Designing a minibinder for an archaeal Mop domain-containing protein

The target was a Mop domain-containing protein from Archaea. Its site combined a helical face, rich in nonpolar and aromatic side chains, with neighboring β-strands and a short helix.

Target sequence: MTVNLEGKTIELEQERFELLENINRASSISSACLHMGISYRTAVNWLKDIERKAGGKPVQSIRGGRNKGLTLLTELGHKLLEAYYSAQSIHRPGFIKSFIELRLSARNILTGHVKHVTEGDVISMVSVDLDGHQEVKSIITTDSLKRLKISPGDPVFIILKATETLLMKR

Starting binder: SEDEEELEAMREVAVFIAKALGYKNYTVDKSLDENSKTVIVEDDDGSTVVTLSQQHGSSEIILIVFQ

Backbone model:
Amino acid sequence: MTVNLEGKTIELEQERFELLENINRASSISSACLHMGISYRTAVNWLKDIERKAGGKPVQSIRGGRNKGLTLLTELGHKLLEAYYSAQSIHRPGFIKSFIELRLSARNILTGHVKHVTEGDVISMVSVDLDGHQEVKSIITTDSLKRLKISPGDPVFIILKATETLLMKR
Amino acid sequence: SEDEEELEAMREVAVFIAKALGYKNYTVDKSLDENSKTVIVEDDDGSTVVTLSQQHGSSEIILIVFQ
């Protein structure tokens, strides 16, 4: 598989990109290996292959405060995944959600349709009926509402960053 | 700024979606106002293809794909 990264053409097997994807999700090489059904030695060899071909380390280790380290993607590793999703978009339409999650740093992509629009002078509220029979309300400027032509019945995605959600135990 | 970086990310998502839908000719309008960020992609007939919007200070991005 061939991707372009900052004007350089890089050829890597698809499994190399899948390894980066699984490391990004799990923050752990061992957990990525378990998910993919490969040995740790194989993953280390694939990471070395990525480094050799891309010209830099795709991952970095961060020390945990108690024997638990994290493995995160480097900036290069993130850029490699972005290029992978971009190159695959035509052939794998399901990668749209993965690209949104990576590029917007958003883990929550909710689907629904516009239920109701309450138009104010400056600020409007859009009620969205989510798949799964819950509702979310979003605030938008009335100018944006009109420019975007948001109307009841419109199918929408609500993209929500995980860092901005609050948990309360029931 | 973080708002300009987020707007650029939203533009990239909009272009990615337009390409994934098979559009070869489209225009992109991005706007950073005092209250919001918006991206609008239109085809060569002027029809809306995809929009993204986010109010400043909000964790929500509204994405609409017109099919």

The binder, 67 residues long, laid its first helix against target Ile96, Phe99 and Arg103, and paired its fourth strand with the target strand running through Phe157 and Ile159. Its middle strands faced target Arg147 and Leu148. Every structure and binding effect described here was computed, and none was measured. Each mutant carried one or more replacements in the binder and was compared with the parent sequence, meaning the best design up to that point.

1. The mutant with Glu6Asp and Glu60Lys was expected to be a weaker binder. Binder Glu6 had formed a salt bridge with target Lys161, and Glu60 had hydrogen-bonded to target Ser138. Shortening one acid and reversing the other's charge could have disturbed either, but the mutant could not be placed reliably enough to tell.

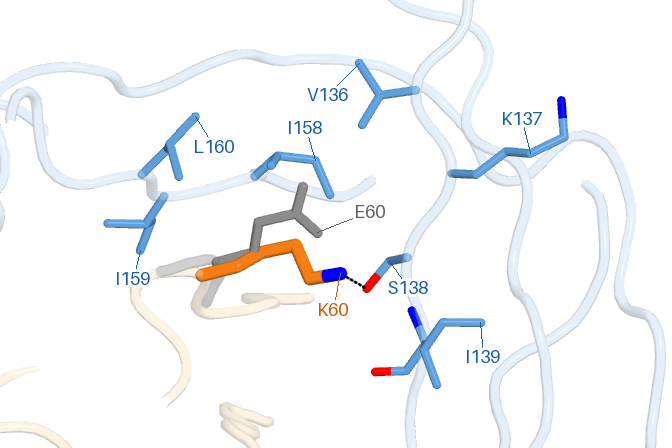
Glu60Lys near target Lys137, Ser138 and Ile158, with the old side chain in gray, the new one in orange and target residues in blue. These views use one predicted model apiece and draw its polar contacts as dashes; the text counts only contacts that most of the models share.

2. Gln55Glu was predicted to leave the stability of the complex about the same. The glutamine, on the binder's third strand, had only grazed the target. Glutamate rested against target Ile140 and hydrogen-bonded to the Thr141 backbone, yet the extra contact brought no clear benefit, and Gln55 stayed.

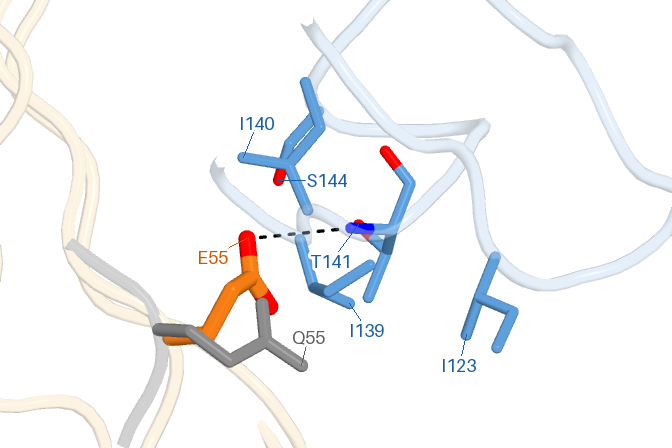
Gln55Glu beside target Ile140 and Thr141.

3. Together, Glu12Asp, Ala20Ser and Ser53Ile were predicted to stabilize the complex, and this mutant became the parent sequence. In the binder helix, Asp12 kept the salt bridge to target Arg103 and Ser20 still touched target Ile96. On the third strand, Ile53 offered target Leu148 a larger nonpolar surface than serine had. That may have helped offset polar contacts lost elsewhere, although no replacement could be credited individually.

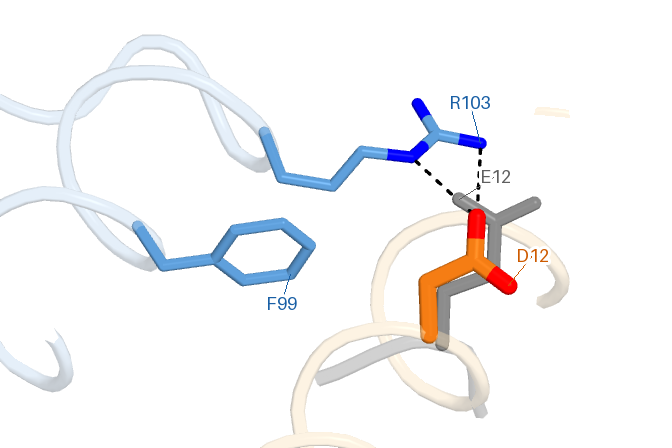
Glu12Asp with target Phe99 and Arg103.

4. Gln55Glu, now in the new parent sequence, was expected to bind about equally well. Glutamate retained the contact with target Ile140 and added hydrogen bonds to Ser144 and the Thr141 backbone. Perhaps the cost of drawing a charge out of water cancelled their value. It was not kept.

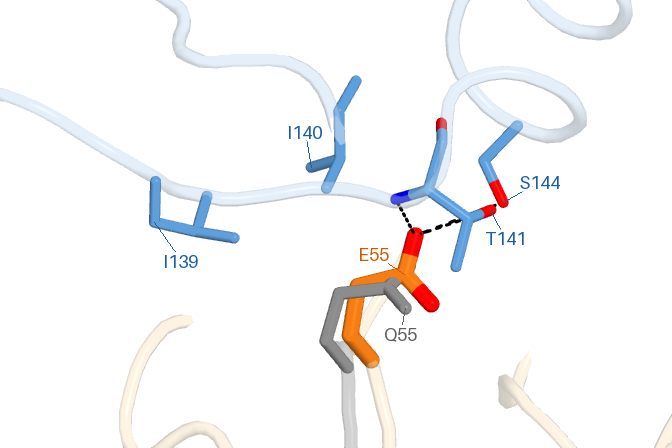
Gln55Glu among target Ile140, Thr141 and Ser144.

5. Val13Arg was predicted to destabilize the complex severely. The binder's valine had nestled among target Phe99, Ile100, Arg103 and Leu104. No dependable bound arrangement emerged for the mutant. Most likely, a long, positive side chain could not fit a snug, largely nonpolar space bordered by another arginine.

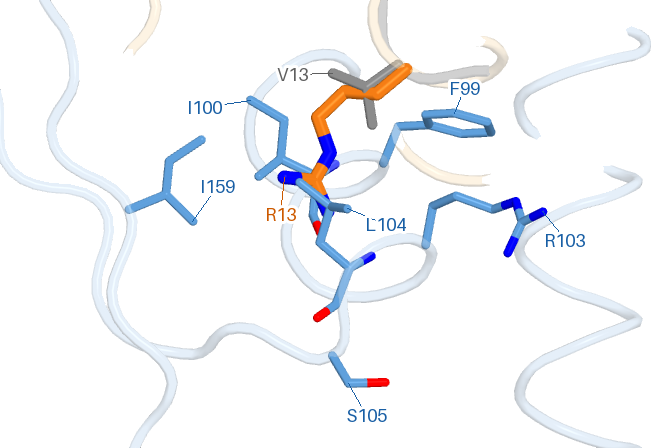
Val13Arg, with the mutant superimposed on the earlier design's pose, near target Phe99, Ile100, Arg103 and Leu104.

6. With Asp33Asn, the expected binding was essentially unchanged. The aspartate, on the binder's first strand, had only brushed target Arg147, and asparagine made no lasting contact. A charge this peripheral apparently contributed little, and the parent sequence stood.

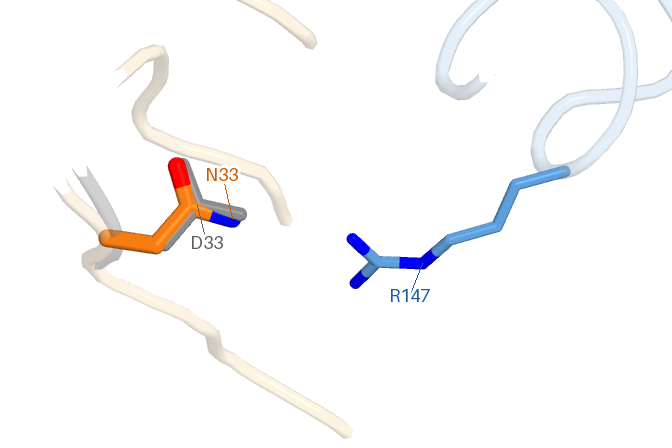
Asp33Asn near target Arg147.

7. Ile53Thr was predicted neither to stabilize nor to destabilize the complex appreciably. Threonine, also branched but smaller and more polar, still leaned on target Leu148. Nearby, binder Asp29 regained a salt bridge to target Arg147 while Thr38 lost its hydrogen bond to that residue. Isoleucine remained, though it did not seem essential.

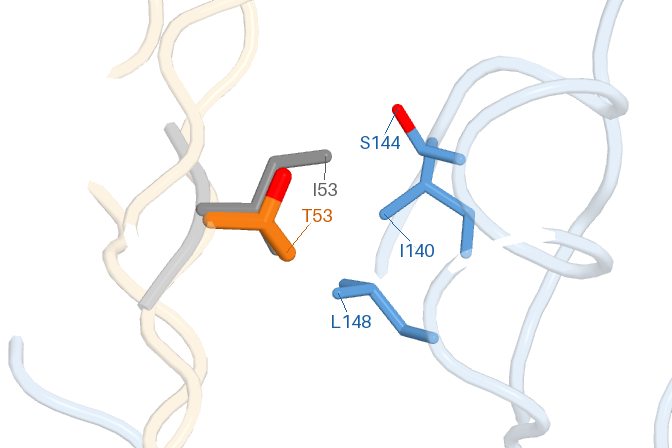
Ile53Thr with target Ile140, Ser144 and Leu148.

8. The Glu60Gln mutant was expected to be a stronger binder and was carried forward. In the loop before the binder's fourth strand, glutamine preserved the hydrogen bond to target Ser138, added one to the Lys137 backbone and lay against Ile158. An amide can donate hydrogen bonds as well as accept them, which plausibly suited this strand better than a carboxylate did. Farther away, binder Lys19 reached target His91, and Ser20 bonded to the target Arg92 backbone.

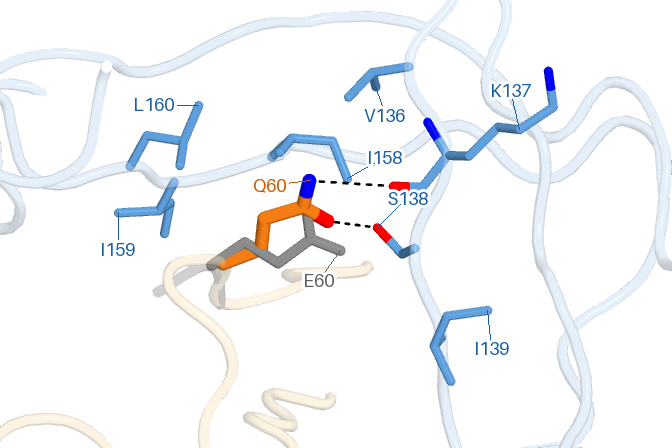
Glu60Gln beside target Lys137, Ser138 and Ile158.

9. Asp12Asn combined with Leu21Phe was predicted to destabilize the complex. Binder Asn12 exchanged the salt bridge with target Arg103 for a neutral hydrogen bond and lost touch with Phe99. Binder Leu21 had scarcely met target Pro93, whereas phenylalanine pressed on Ile96, and the helix lost contacts with target His91. Either the missing charge or the added bulk could have been responsible.

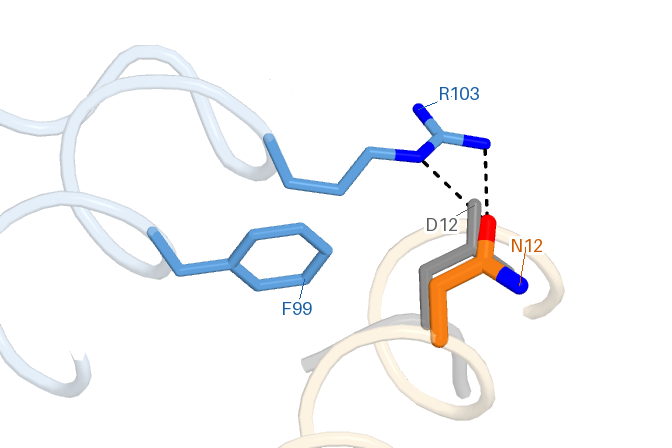
Asp12Asn with target Phe99 and Arg103.

10. Ile17Val with Asn35Ser gave a mutant expected to be a stronger binder, and both replacements were retained. The smaller Val17 still met target Ile96, while Ser35, in a binder loop, largely withdrew from target Thr141. On the fourth strand, binder Val65 gained a backbone hydrogen bond to target Pro155, and Ile64 reached target Asp154. Trimming the side chains may have let that strand settle, but the local contacts did not explain the gain.

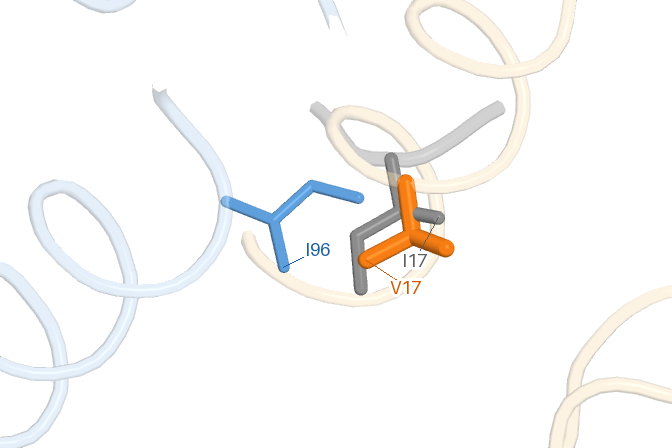
Ile17Val against target Ile96.

11. A large destabilization of the complex was predicted for Glu8Ser with Asp12Glu. Binder position 8 hardly touched target Arg103 in either form. Glu12 kept the salt bridge to Arg103 but lost Phe99, and contacts with target His91 and Arg92 disappeared farther along the helix. The longer acid may have shifted the helix, or serine may have weakened it. A salt bridge alone was evidently no guarantee.

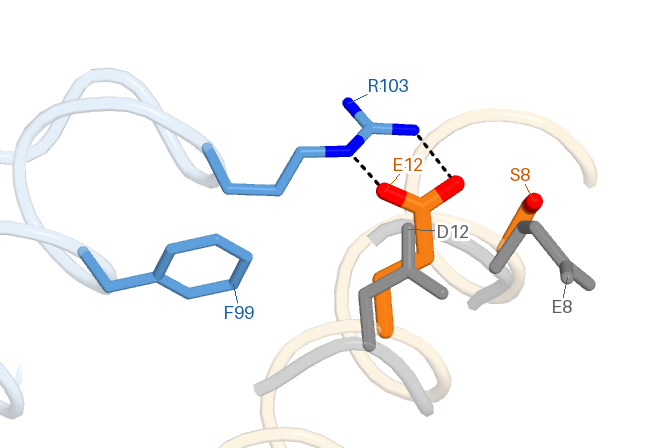
Asp12Glu and Glu8Ser near target Phe99 and Arg103.

12. The mutant carrying Asp12Ser and Phe16Glu was expected to be a much weaker binder. The binder's Phe16 ring had been surrounded by target Tyr85, Ile90, His91, Phe95, Ile96 and Phe99. Glutamate retained Phe99 and hydrogen-bonded to target Ser86, but abandoned the rest, while binder Ser12 gave up the Arg103 salt bridge. Putting a charge into an aromatic pocket was probably costly, though both changes could have contributed.

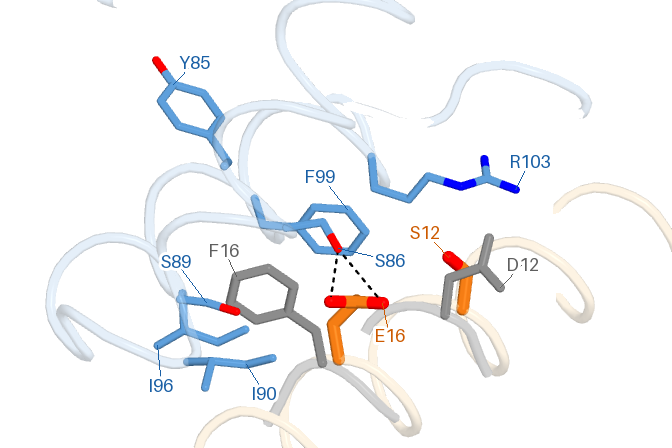
Phe16Glu and Asp12Ser with target Tyr85, Ser86, Ile96, Phe99 and Arg103.

13. Val17Ala, Ile53Asn and Val65His were jointly predicted to destabilize the complex. Binder Ala17 scarcely reached target Ile96, and His65 lost the backbone bond that valine had made to target Pro155. Binder Asn53 still touched target Leu148 and added Ile140. Looser packing of the helix and fraying of the strand pairing were both plausible causes.

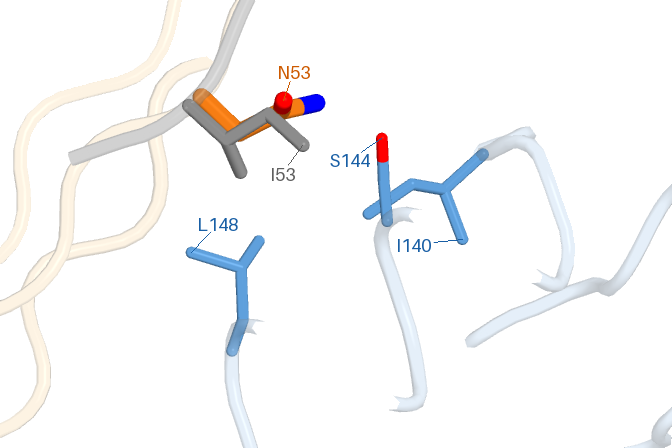
Ile53Asn near target Ile140, Ser144 and Leu148.

14. Much weaker binding was expected from Phe16Met, Ser59Glu and Ile61Leu together. Binder Met16 kept target Ile96 and Phe99 but lost Tyr85, His91 and Phe95, suggesting that a flexible chain substituted poorly for a broad ring. Binder Glu59 brought a negative charge close to target Glu164, where serine had been neutral. Leu61 held the backbone bond to target Ile159 but no longer reached Leu104. These possible costs could not be separated.

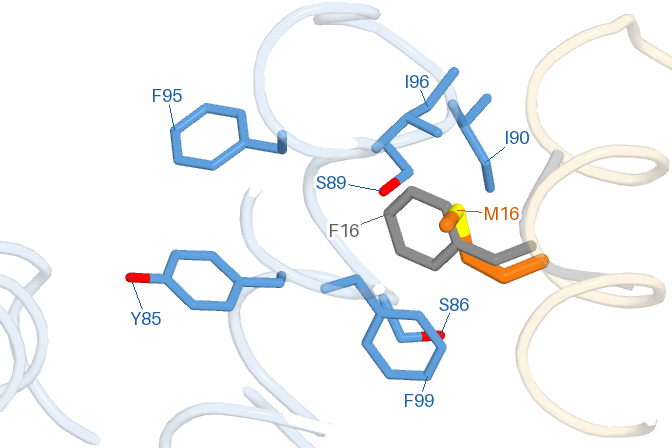
Phe16Met among target Tyr85, Ser89, Phe95, Ile96 and Phe99.

15. Phe16His paired with Ile61Tyr was predicted to destabilize the complex greatly. Binder His16, a smaller and more polar ring, touched only target Ser86 and Phe99. Tyr61 preserved the isoleucine's contacts and extended to target Lys161, which lost its salt bridge to binder Glu6. The poorly filled aromatic pocket seemed the likelier problem, although tyrosine may have added to it.

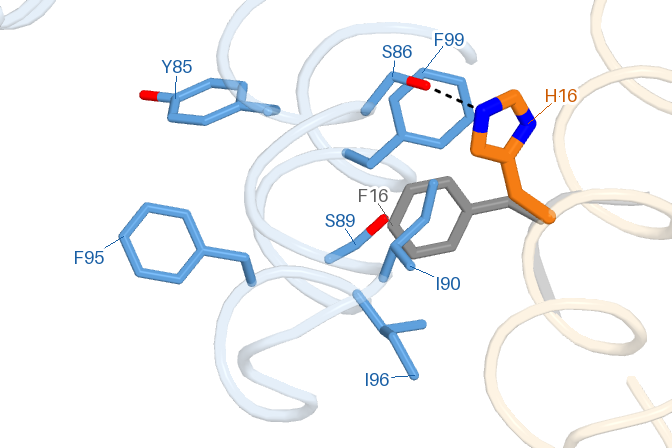
Phe16His with target Tyr85, Ser86, Ile96 and Phe99.

16. The Lys19Glu and Ser59Gly mutant was expected to be a weaker binder. Lys19 had rested on target His91, whereas glutamate only skimmed Ser89 and Ile90, and neighboring Ser20 lost its hold on target Arg92. In the binder loop, Gly59 traded contact with target Glu164 for a backbone bond to Lys161. That bond apparently could not repay the loosened helix end or the added loop flexibility.

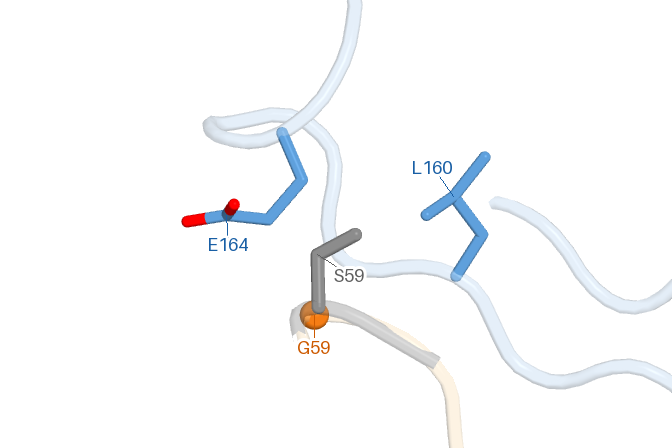
Ser59Gly near target Leu160 and Glu164.

17. For Ile53His with Ile61Lys, the predicted stability was about that of the parent sequence, which was kept. Binder His53 maintained contact with target Leu148 and added Ile140. Lys61 lost the packing against target Leu104 and Ile159, along with the backbone bond to Ile159, and binder Val65 lost its bond to target Pro155. The contacts did not explain why so much loss was tolerated.

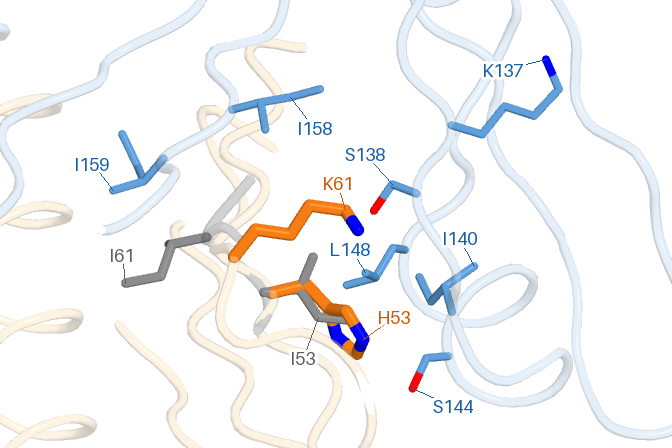
Ile61Lys and Ile53His, with the old binder superimposed on the new pose, near target Ile140, Leu148, Ile158 and Ile159.

18. Ala9Val together with Phe16Tyr was expected to make a far weaker binder. In the binder helix, Val9 kept the contact with target Arg103 and added Leu104. Tyr16 retained target Ile96 and Phe99 but lost Tyr85, Ile90, His91 and Phe95. The pocket may have lacked room for a hydroxyl, or the bulkier valine may have displaced the helix.

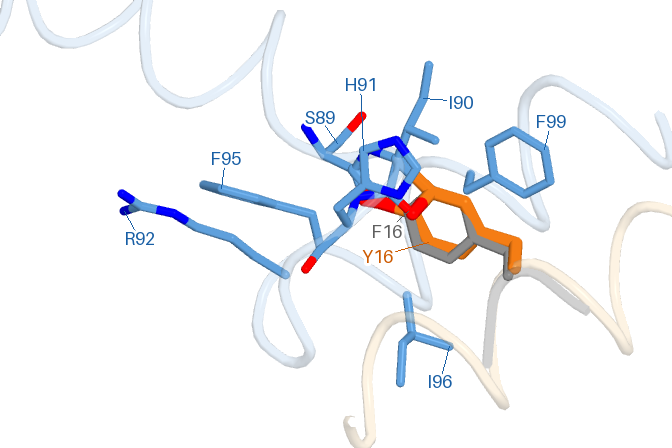
Phe16Tyr with target Ser89, His91, Phe95, Ile96 and Phe99.

19. Ser31Asp and Phe66Tyr were predicted to stabilize the complex, and both were adopted. Ser31, on the binder's first strand, had made no lasting contact, but aspartate formed a salt bridge with target Arg147. Phe66, on the fourth strand, had only grazed the target, whereas tyrosine lay against Leu148 and hydrogen-bonded to its backbone. Each found a complementary partner, so either or both could have supplied the gain.

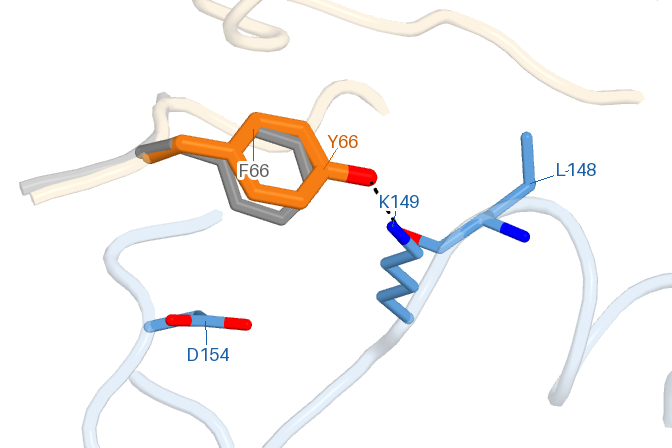
Phe66Tyr beside target Leu148, Lys149 and Asp154.

That mutant was the best design overall. It carried Glu12Asp, Ile17Val, Ala20Ser, Ser31Asp, Asn35Ser, Ser53Ile, Glu60Gln and Phe66Tyr, had a confidently modelled interface, and was expected to be a much stronger binder than the starting design.

Final binder: SEDEEELEAMRDVAVFVAKSLGYKNYTVDKDLDESSKTVIVEDDDGSTVVTLIQQHGSSQIILIVYQ

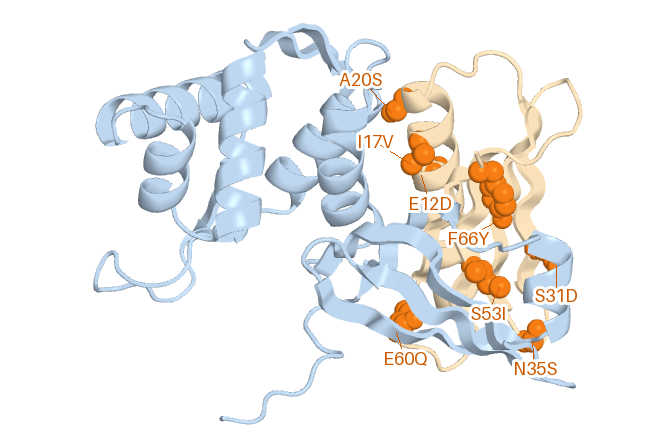
The whole final complex, with the target in pale blue, the binder in pale orange and side chains that differ from the start as orange spheres.

What did this target want from a binder? Along the binder helix, the predictions favored a compact nonpolar residue at 13 and phenylalanine at 16, set into the surface around target Ile96 and Phe99. Every mutant lacking Phe16 was expected to be far weaker, although each carried other replacements too. The favored flanking residues were Asp12 for target Arg103, Val17 for Ile96, and Lys19 and Ser20 for the loop at His91 and Arg92.

On the binder's strands, the favored design paired its backbone with target Pro155, Phe157 and Ile159 through nonpolar residues at 65, 63 and 61, though one mutant tolerated lysine at 61. The predictions preferred a neutral amide at 60, facing target Lys137 and Ser138, and the combination of an acid at 31 with tyrosine at 66, facing target Arg147 and Leu148. Position 53 appeared permissive, and changing the charge at 33 or 55 made little difference.

Above all, the predictions argued against a bulky charged residue at 13 and against giving up Phe16. More tentatively, they discouraged removing the acid at 12, shrinking 17 to alanine, or placing an acid at 59 beside target Glu164.